Nanobody design against mouse phospholipase A2 inhibitor and Ly6/PLAUR domain-containing protein

A phenylalanine directly after a proline marks this site on mouse phospholipase A2 inhibitor and Ly6/PLAUR domain-containing protein, offering a nanobody two neighbouring rings to lie against. All structures and outcomes here are computed predictions, so real binding may differ.

Target: CPLTCEVCKGSGHTCSGKMKTCEDGKDACVVLVSESSTKGRKSVNTFKACMKYKDCYSGFVSTTMTPSDYMVSNAHCCQSDGCNSGSVPPPLNNRTENGLMCPSCIAPFQETCPGTQAARCVGRETHCIYFAGNVQAGIIHTKFATRGCATESACHTKAGAEVPSAFYLYFLRRADCLPAPYPPGRGE

Starting nanobody: EVQLVESGGGVVQPGGSLRLSCAASGFIGYVLAEYWYRQAAGIERELIASIIFDGTTNYADSVKGRFTISRDNSENTMYLQMNSLRAEDTGLYYCVKVWLFIPGPVEVYDVWGQGTLVTVSS

Modelled complex:
């Protein structure tokens, strides 16, 4: 009865790896392609893993904290052996400002951040997020918090979610997601 | 691209001191952990010192009390102060930095340096 999934991580829009029997409670396979920028350093990555189906979202997600800190991804979640062995299309990264704004912050190593700056939302980002929790990387355990713009699809991620990243896992203790407020002023 | 460049290795007499440095070229994320490993000829790499994001350090028993890991506030450079050096400290010393990338799904990424040679000759 245990599900088997392909497991891998790689630079670029594909990866391949060995099939792995999923741990108890992990009832889905995922393949995810991301295009991201961290402090202006851009990267493209793919990973495949086992995860909990309730935490897995099939589709496009975009998040923006600053013009230099953003991530877009495309993912496919499925529940049969080896179902993630293919690929997903690269995410469409539309950086055109859409006129919405959200509180913004990035706080490594802390579970809160004040959101005193503003993110300018882009593309289909119509919501404001506040995601925070823990990340485990081998024996190292730390905290994180982020606030910024996101697509509505990011609201599928809930507090209590376990989200894999390569071979490591993080737990969300906060996953607030609310529609972005309308900008001030009326265009007439 | 990111490279780690170790420096400060060389030849030293027993009882002497050396200070190794590990500098990252460029900035690619938030530093989660930094390590020093050493490898003597014919032996597997040994983890000898670590420092993590909150400043917590750990040392192998073979170097405790003699070696000190530290970093500058810029987070670009890590150091290993090696005192009371012994012949068995001879080897190739490697630094490793592990980065945390935020935003989005948190990703962990490790990079290894090329190594710097330390020779303790009697």
């Amino acid at each position: 009865c245990p599900l088997t999934c392909e497991v891998c991580k790689g630079s670029g829009h594909t990866c391949s790896g060995k099939m792995k029997t999923c741990e108890d409670g992990k009832d889905a396979c995922v393949v995810l392609v991301s295009e991201s920028s961290t402090k202006g350093r851009k990267s493209v990555n793919t990973f495949k893993a086992c995860m909990k189906y309730k935490d897995c979202y099939s589709g496009f997600v975009s998040t923006t904290m600053t013009p230099s800190d953003y991530m877009v991804s495309n993912a496919h979640c499925c529940q049969s052996d080896g179902c993630n062995s293919g690929s997903v299309p690269p995410p469409l990264n539309n950086r055109t400002e859409n006129g919405l704004m959200c509180p913004s912050c990035i706080a490594p190593f802390q579970e809160t951040c004040p959101g005193t700056q503003a993110a300018r939302c882009v593309g289909r980002e119509t919501h404001c997020i506040y995601f925070a929790g823990n990340v485990q990387a081998g024996i190292i355990h730390t905290k994180f918090a982020t606030r910024g713009c996101a697509t509505e699809s990011a609201c599928h991620t809930k507090a209590g979610a376990e989200v894999p990243s390569a071979f490591y896992l993080y737990f969300l203790r906060r996953a607030d997601c609310l529609p972005a407020p309308y900008p001030p002023g009326r265009g007439e | 691209e990111v490279q780690l460049v170790e420096s400060g290795g060389g030849v030293v007499q027993p009882g002497g001191s050396l200070r190794l440095s590990c500098a990252a070229s460029g900035f690619i994320g938030y530093v989660l952990a930094e390590y020093w490993y050493r490898q003597a000829a014919g032996i597997e790499r040994e983890l000898i010192a670590s420092i993590i994001f909150d400043g917590t350090t750990n040392y192998a028993d073979s170097v405790k009390g003699r070696f000190t890991i530290s970093r500058d506030n810029s987070e670009n450079t890590m150091y290993l102060q090696m005192n009371s050096l012994r012949a068995e400290d001879t080897g190739l010393y490697y630094c490793v930095k592990v980065w945390l990338f935020i935003p989005g799904p948190v990703e962990v990424y490790d990079v290894w340096g090329q190594g710097t040679l330390v020779t303790v000759s009697s």

Numbering is sequential along each chain. Replacements are made in the binder, and each design is compared with the parent sequence, the best so far.

1. Q: What does Y30Q do in CDR1? A: Predicted affinity decreases sharply. Y30 lies against target K39, I106, P108 and F109, and with glutamine no reliable pose emerges. A flexible amide probably covers this largely nonpolar patch poorly.

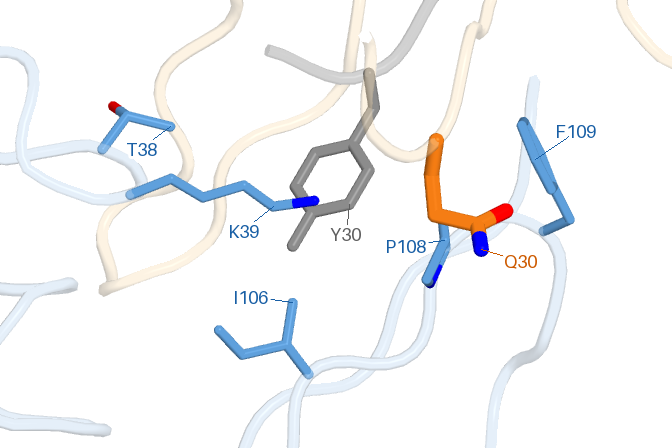
Y30Q near target K39, I106, P108 and F109, with the old side chain gray, the new orange and target residues blue. Only one of the repeated predictions is pictured each time, with dashes for its possible hydrogen bonds; the discussion ignores those that don't recur across predictions.

2. Q: How does Y35I, also in CDR1, fare? A: It is expected to hurt, and the binder's placement becomes uncertain. Y35 only grazes target I140, so its contacts do not explain the loss.

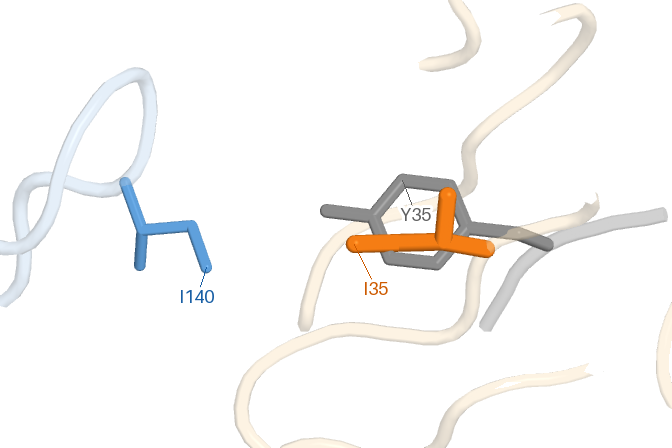
Y35I beside target I140.

3. Q: What if CDR1 takes I28P? A: The modelled interaction gets weaker. I28 rests on target R41, while the proline design has no dependable pose. Proline restricts the backbone and may bend the loop unfavorably.

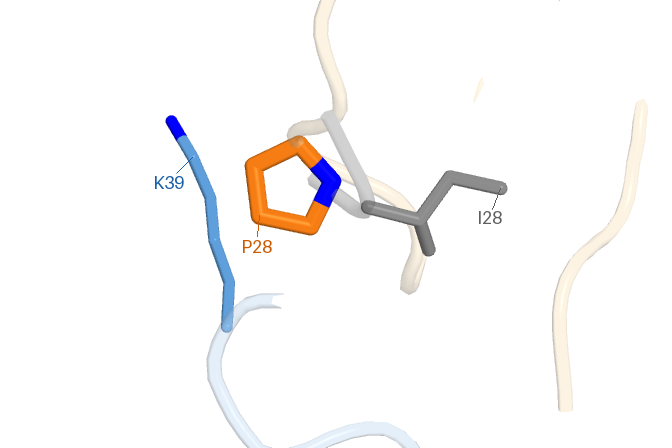
I28P near target K39, with the old binder overlaid on the new pose.

4. Q: What comes of Y30F/I102L? A: The pair is predicted to be damaging, leaving the pose unresolved. Y30 and CDR3's I102 both touch target I106 and P108. Either the missing hydroxyl or the shifted branch could disturb this shared patch.

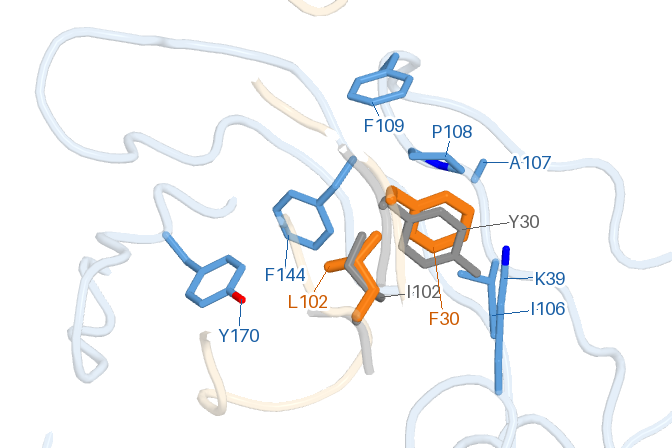
Y30F/I102L among target I106, P108, F109 and F144.

5. Q: And F53Y/P105R, in CDR2 and CDR3? A: This is expected to be a stronger binder and becomes the parent sequence. Y53 keeps target F109 and T142 but leaves I140. R105 keeps target M71 and trades Y170 for target L32 and F47, plausibly through its longer reach. The binder's G104 backbone also gains a hydrogen bond to target T63. Neither replacement can be credited alone.

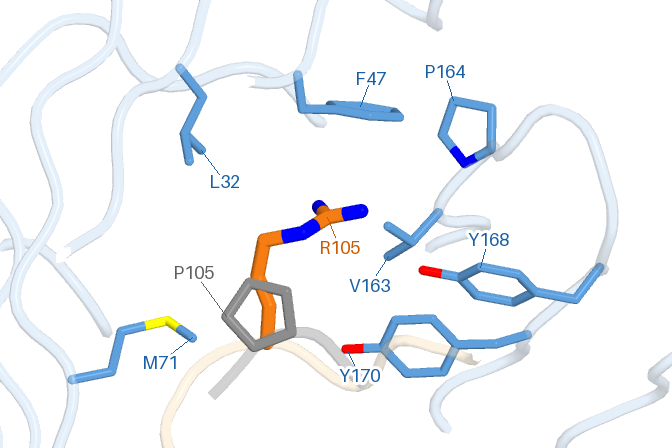
P105R among target L32, F47, M71 and Y170.

6. Q: What happens with Y30W? A: Predicted affinity decreases, although tryptophan meets the same target residues as tyrosine. Contacts shift elsewhere, with binder L100 leaving target V135 and binder F101 reaching target R41. The larger ring may nudge the loops, but the cause is unclear.

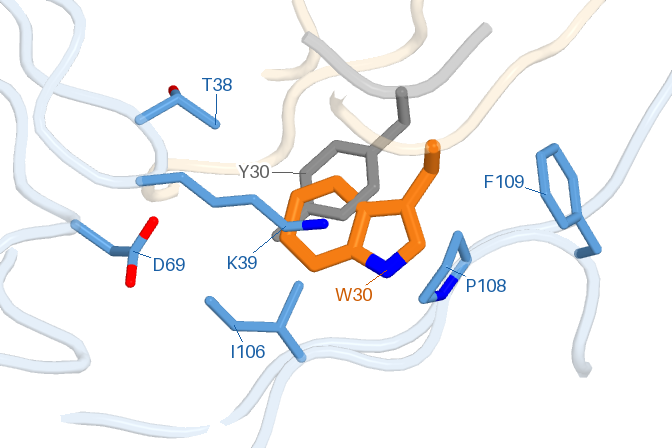
Y30W with target T38, K39, I106, P108 and F109.

7. Q: How does Y53F/E107D compare? A: It is predicted to be tolerated, and the parent sequence stays. F53 regains target I140. In CDR3, D107 preserves the salt bridge to target K9 and adds hydrogen bonds to target S165 and Y168. Losses elsewhere, including binder Y30 against target T38, may offset these gains.

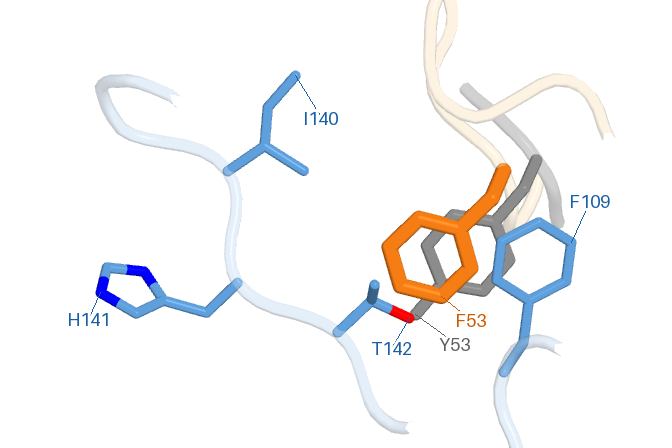
Y53F beside target F109, I140, H141 and T142.

8. Q: What follows from V106Y in CDR3? A: The modelled interaction gets much weaker, with no trustworthy pose. Valine sits against target F144 and Y170, where there is probably too little room for another ring.

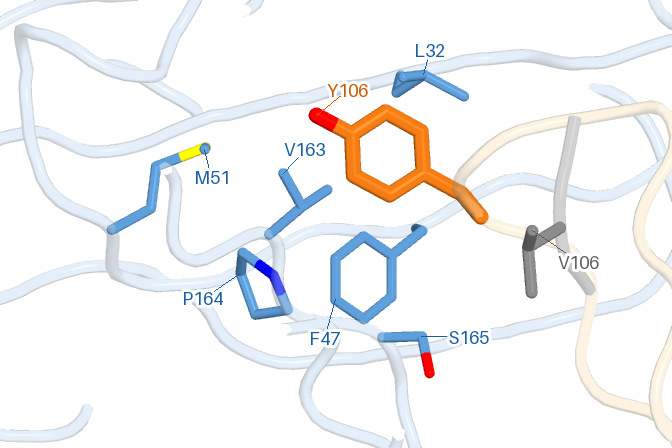
V106Y near target L32, F47 and V163, with the old binder overlaid on the new pose.

9. Q: What about Y30D/Y53T? A: This is expected to be a far weaker binder, and it cannot be placed reliably. Both tyrosines touch target F109. Removing their rings and putting a charge beside a nonpolar patch could each contribute.

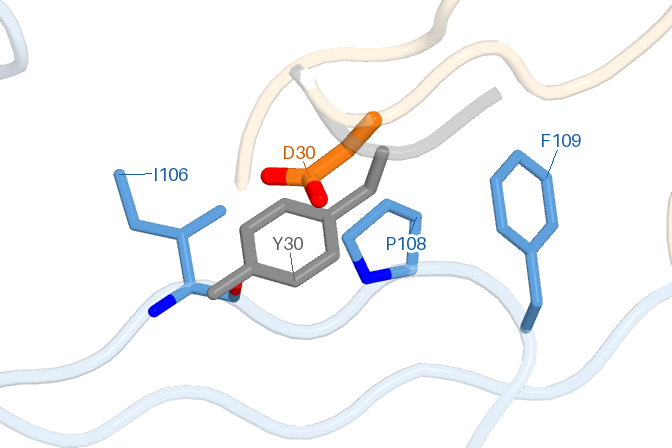
Y30D near target I106, P108 and F109, with the old binder overlaid on the new pose.

10. Q: What does V98L/F101R do in CDR3? A: It is predicted to be advantageous, and both replacements are carried forward. V98 has no steady contact, while L98 just reaches target I140. F101 only brushes the surface, whereas R101 lies on target T38 and hydrogen-bonds to target S43 and the R41 backbone. Arginine seems suited to this polar stretch, though its contribution is not isolated.

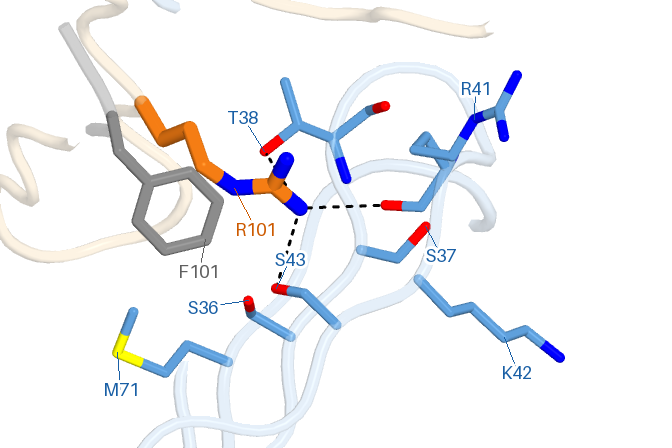
F101R among target S36, T38, R41 and S43.

11. Q: Where does R101Q/R105Y lead? A: Predicted affinity is about unchanged, so neither is kept. Q101 exchanges arginine's contacts for a hydrogen bond to target S36. Y105 retains target L32 and M71 and swaps Y170 for V163, suggesting that a ring can supply similar packing.

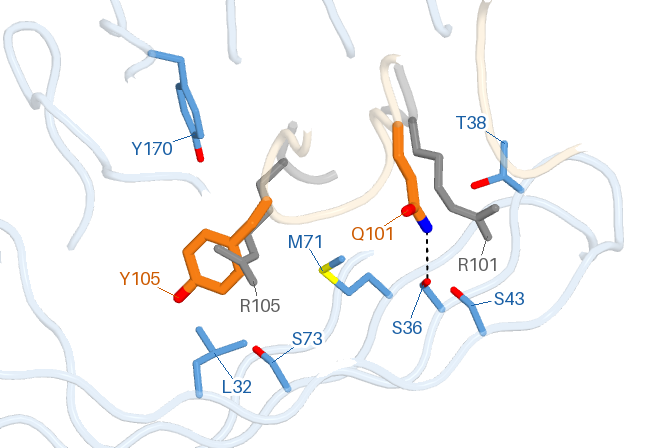
R101Q/R105Y with target L32, S36, S43 and M71.

12. Q: And V31Y/R101Q? A: The modelled interaction stays much the same, and the parent sequence stands. In CDR1, residue 31 only skims target F109 either way. Q101 loses the hydrogen bonds to target R41 and S43. These may be dispensable, or a new bond from the binder's G29 backbone to target K39 may compensate.

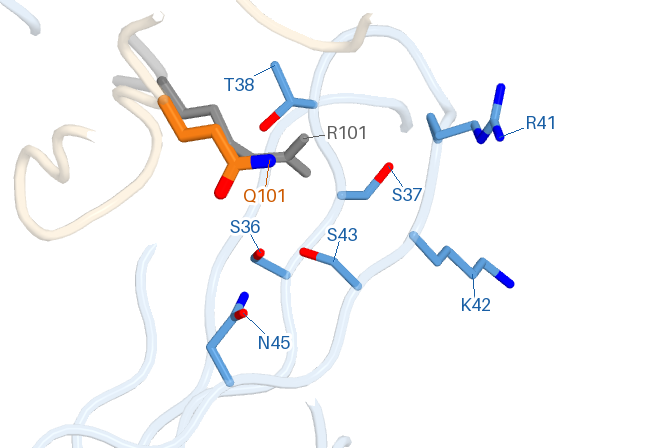
R101Q near target S36, T38, S43 and N45.

13. Q: What is the effect of L32Y in the binder's CDR1? A: It is expected to hurt badly. Tyrosine keeps target I140 and T142, adding target F109 and a hydrogen bond to the H141 backbone. However, binder Y53 loses its own bond to that backbone, and binder Y30 and I52 lose target F109 and I140, respectively. The bulkier residue apparently displaces its neighbours.

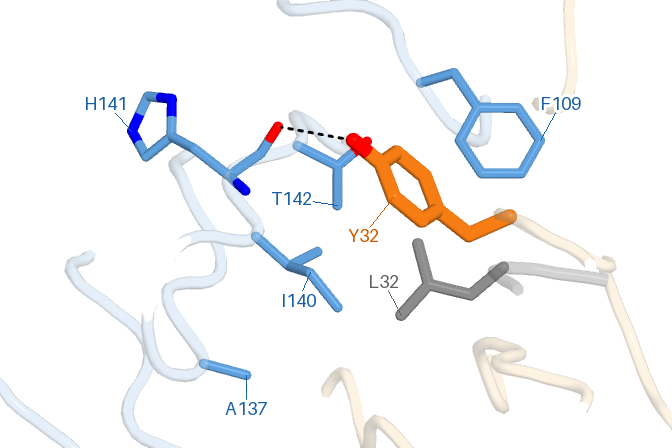
Binder L32Y among target F109, I140, H141 and T142.

14. Q: How does Y53M/V108P turn out? A: It is predicted to be severely damaging, with no credible pose. Methionine lacks the ring and hydroxyl of Y53, which engages target F109, I140, H141 and T142. In CDR3, V108 touches target Y168 and bonds through its backbone to target K9, an arrangement proline may distort. Either replacement could be responsible.

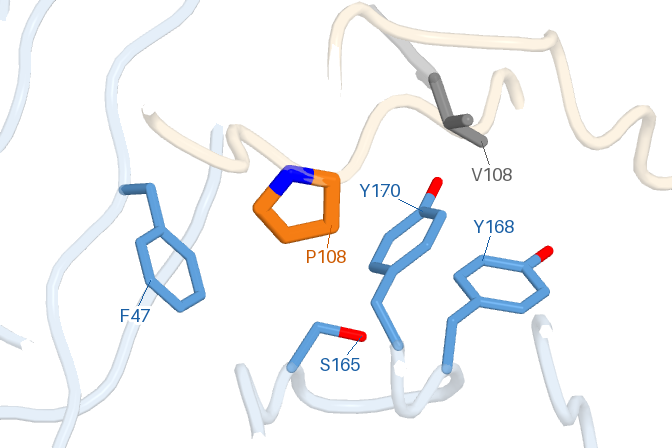
V108P near target S165, Y168 and Y170, with the old binder overlaid on the new pose.

15. Q: What does E107D do alone? A: Predicted affinity holds roughly level, and the parent sequence keeps glutamate. The shorter acid gives up target S34 and M71 for a salt bridge to target K9 and hydrogen bonds to Y168. Each acid appears to find suitable partners.

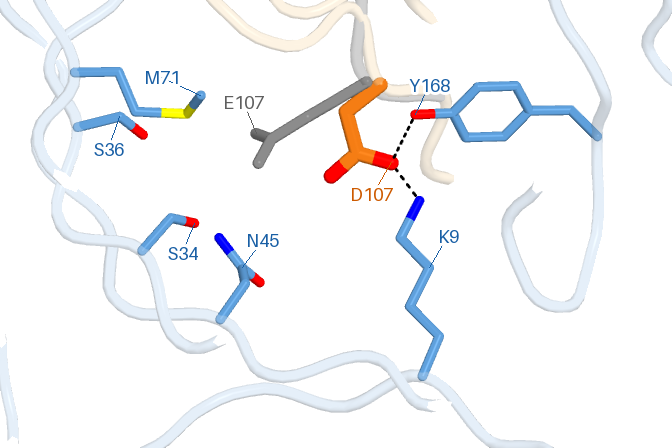
E107D with target K9, S34, M71 and Y168.

16. Q: What if CDR3 takes P103L? A: It is expected to help and joins the parent sequence. Leucine preserves the backbone hydrogen bond to target T63 and the packing against Y70 and M71, and adds target D69. Binder R105 and V106 gain hydrogen bonds to target P164 and S165, respectively. A longer side chain and freer backbone may let the loop settle more closely.

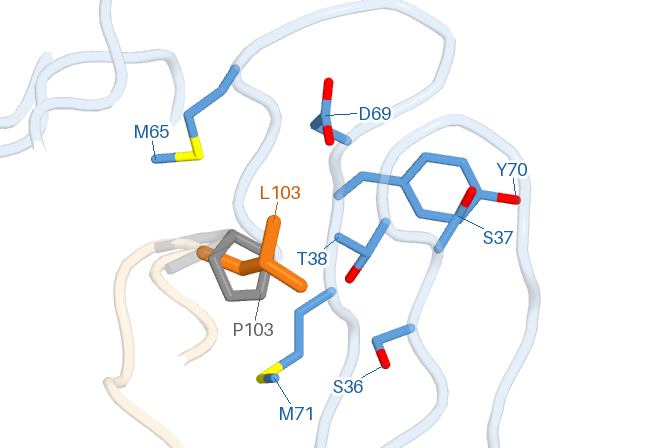
P103L beside target M65, D69, Y70 and M71.

17. Q: What results from R105P/E107D? A: The pair is predicted to be tolerated, with no clear gain, and is not kept. P105 holds target M71 but loses target L32, F47 and P164. D107 bonds to target K9 and Y168, which, along with new backbone hydrogen bonds nearby, may make up the difference.

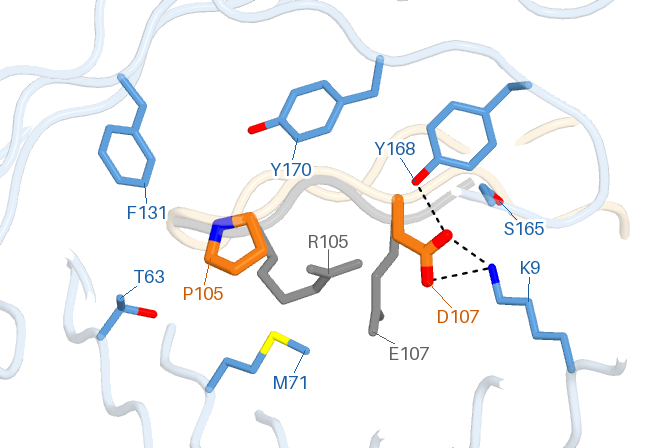
R105P/E107D among target K9, M71, Y168 and Y170.

The best design carries F53Y/V98L/F101R/P103L/P105R. It has a confidently modelled interface and is expected to be a much stronger binder than the starting nanobody.

Final sequence: EVQLVESGGGVVQPGGSLRLSCAASGFIGYVLAEYWYRQAAGIERELIASIIYDGTTNYADSVKGRFTISRDNSENTMYLQMNSLRAEDTGLYYCVKLWLRILGRVEVYDVWGQGTLVTVSS

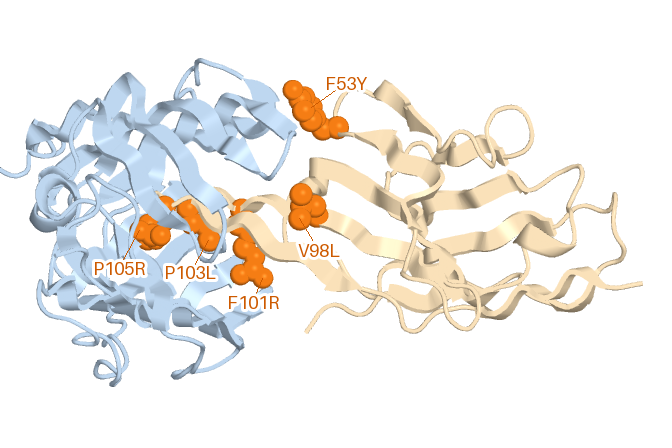
The final complex, with the target pale blue, the binder pale orange and side chains that differ from the start as orange spheres.

The predictions favor a binder that covers target I106, P108, F109 and I140 with closely fitted rings and nonpolar side chains. That means tyrosine at binder position 30, leucine at 32 and tyrosine or phenylalanine at 53, with I28, Y35 and probably I102 retained. In CDR3 they favor leucine at 103 against target D69, Y70 and M71, and a compact valine at 106 against target F144 and Y170.

Other binder positions look more flexible. Either acid serves at 107, and paired replacements suggest that 101 accepts arginine or glutamine, while 105 accepts several side chains that reach target M71. The replacements to avoid are smaller polar residues or tryptophan at 30, tyrosine at 32 or 106, and proline at 28. Nonaromatic residues at 53 and proline at 108 are also suspect, though they appear only in pairs.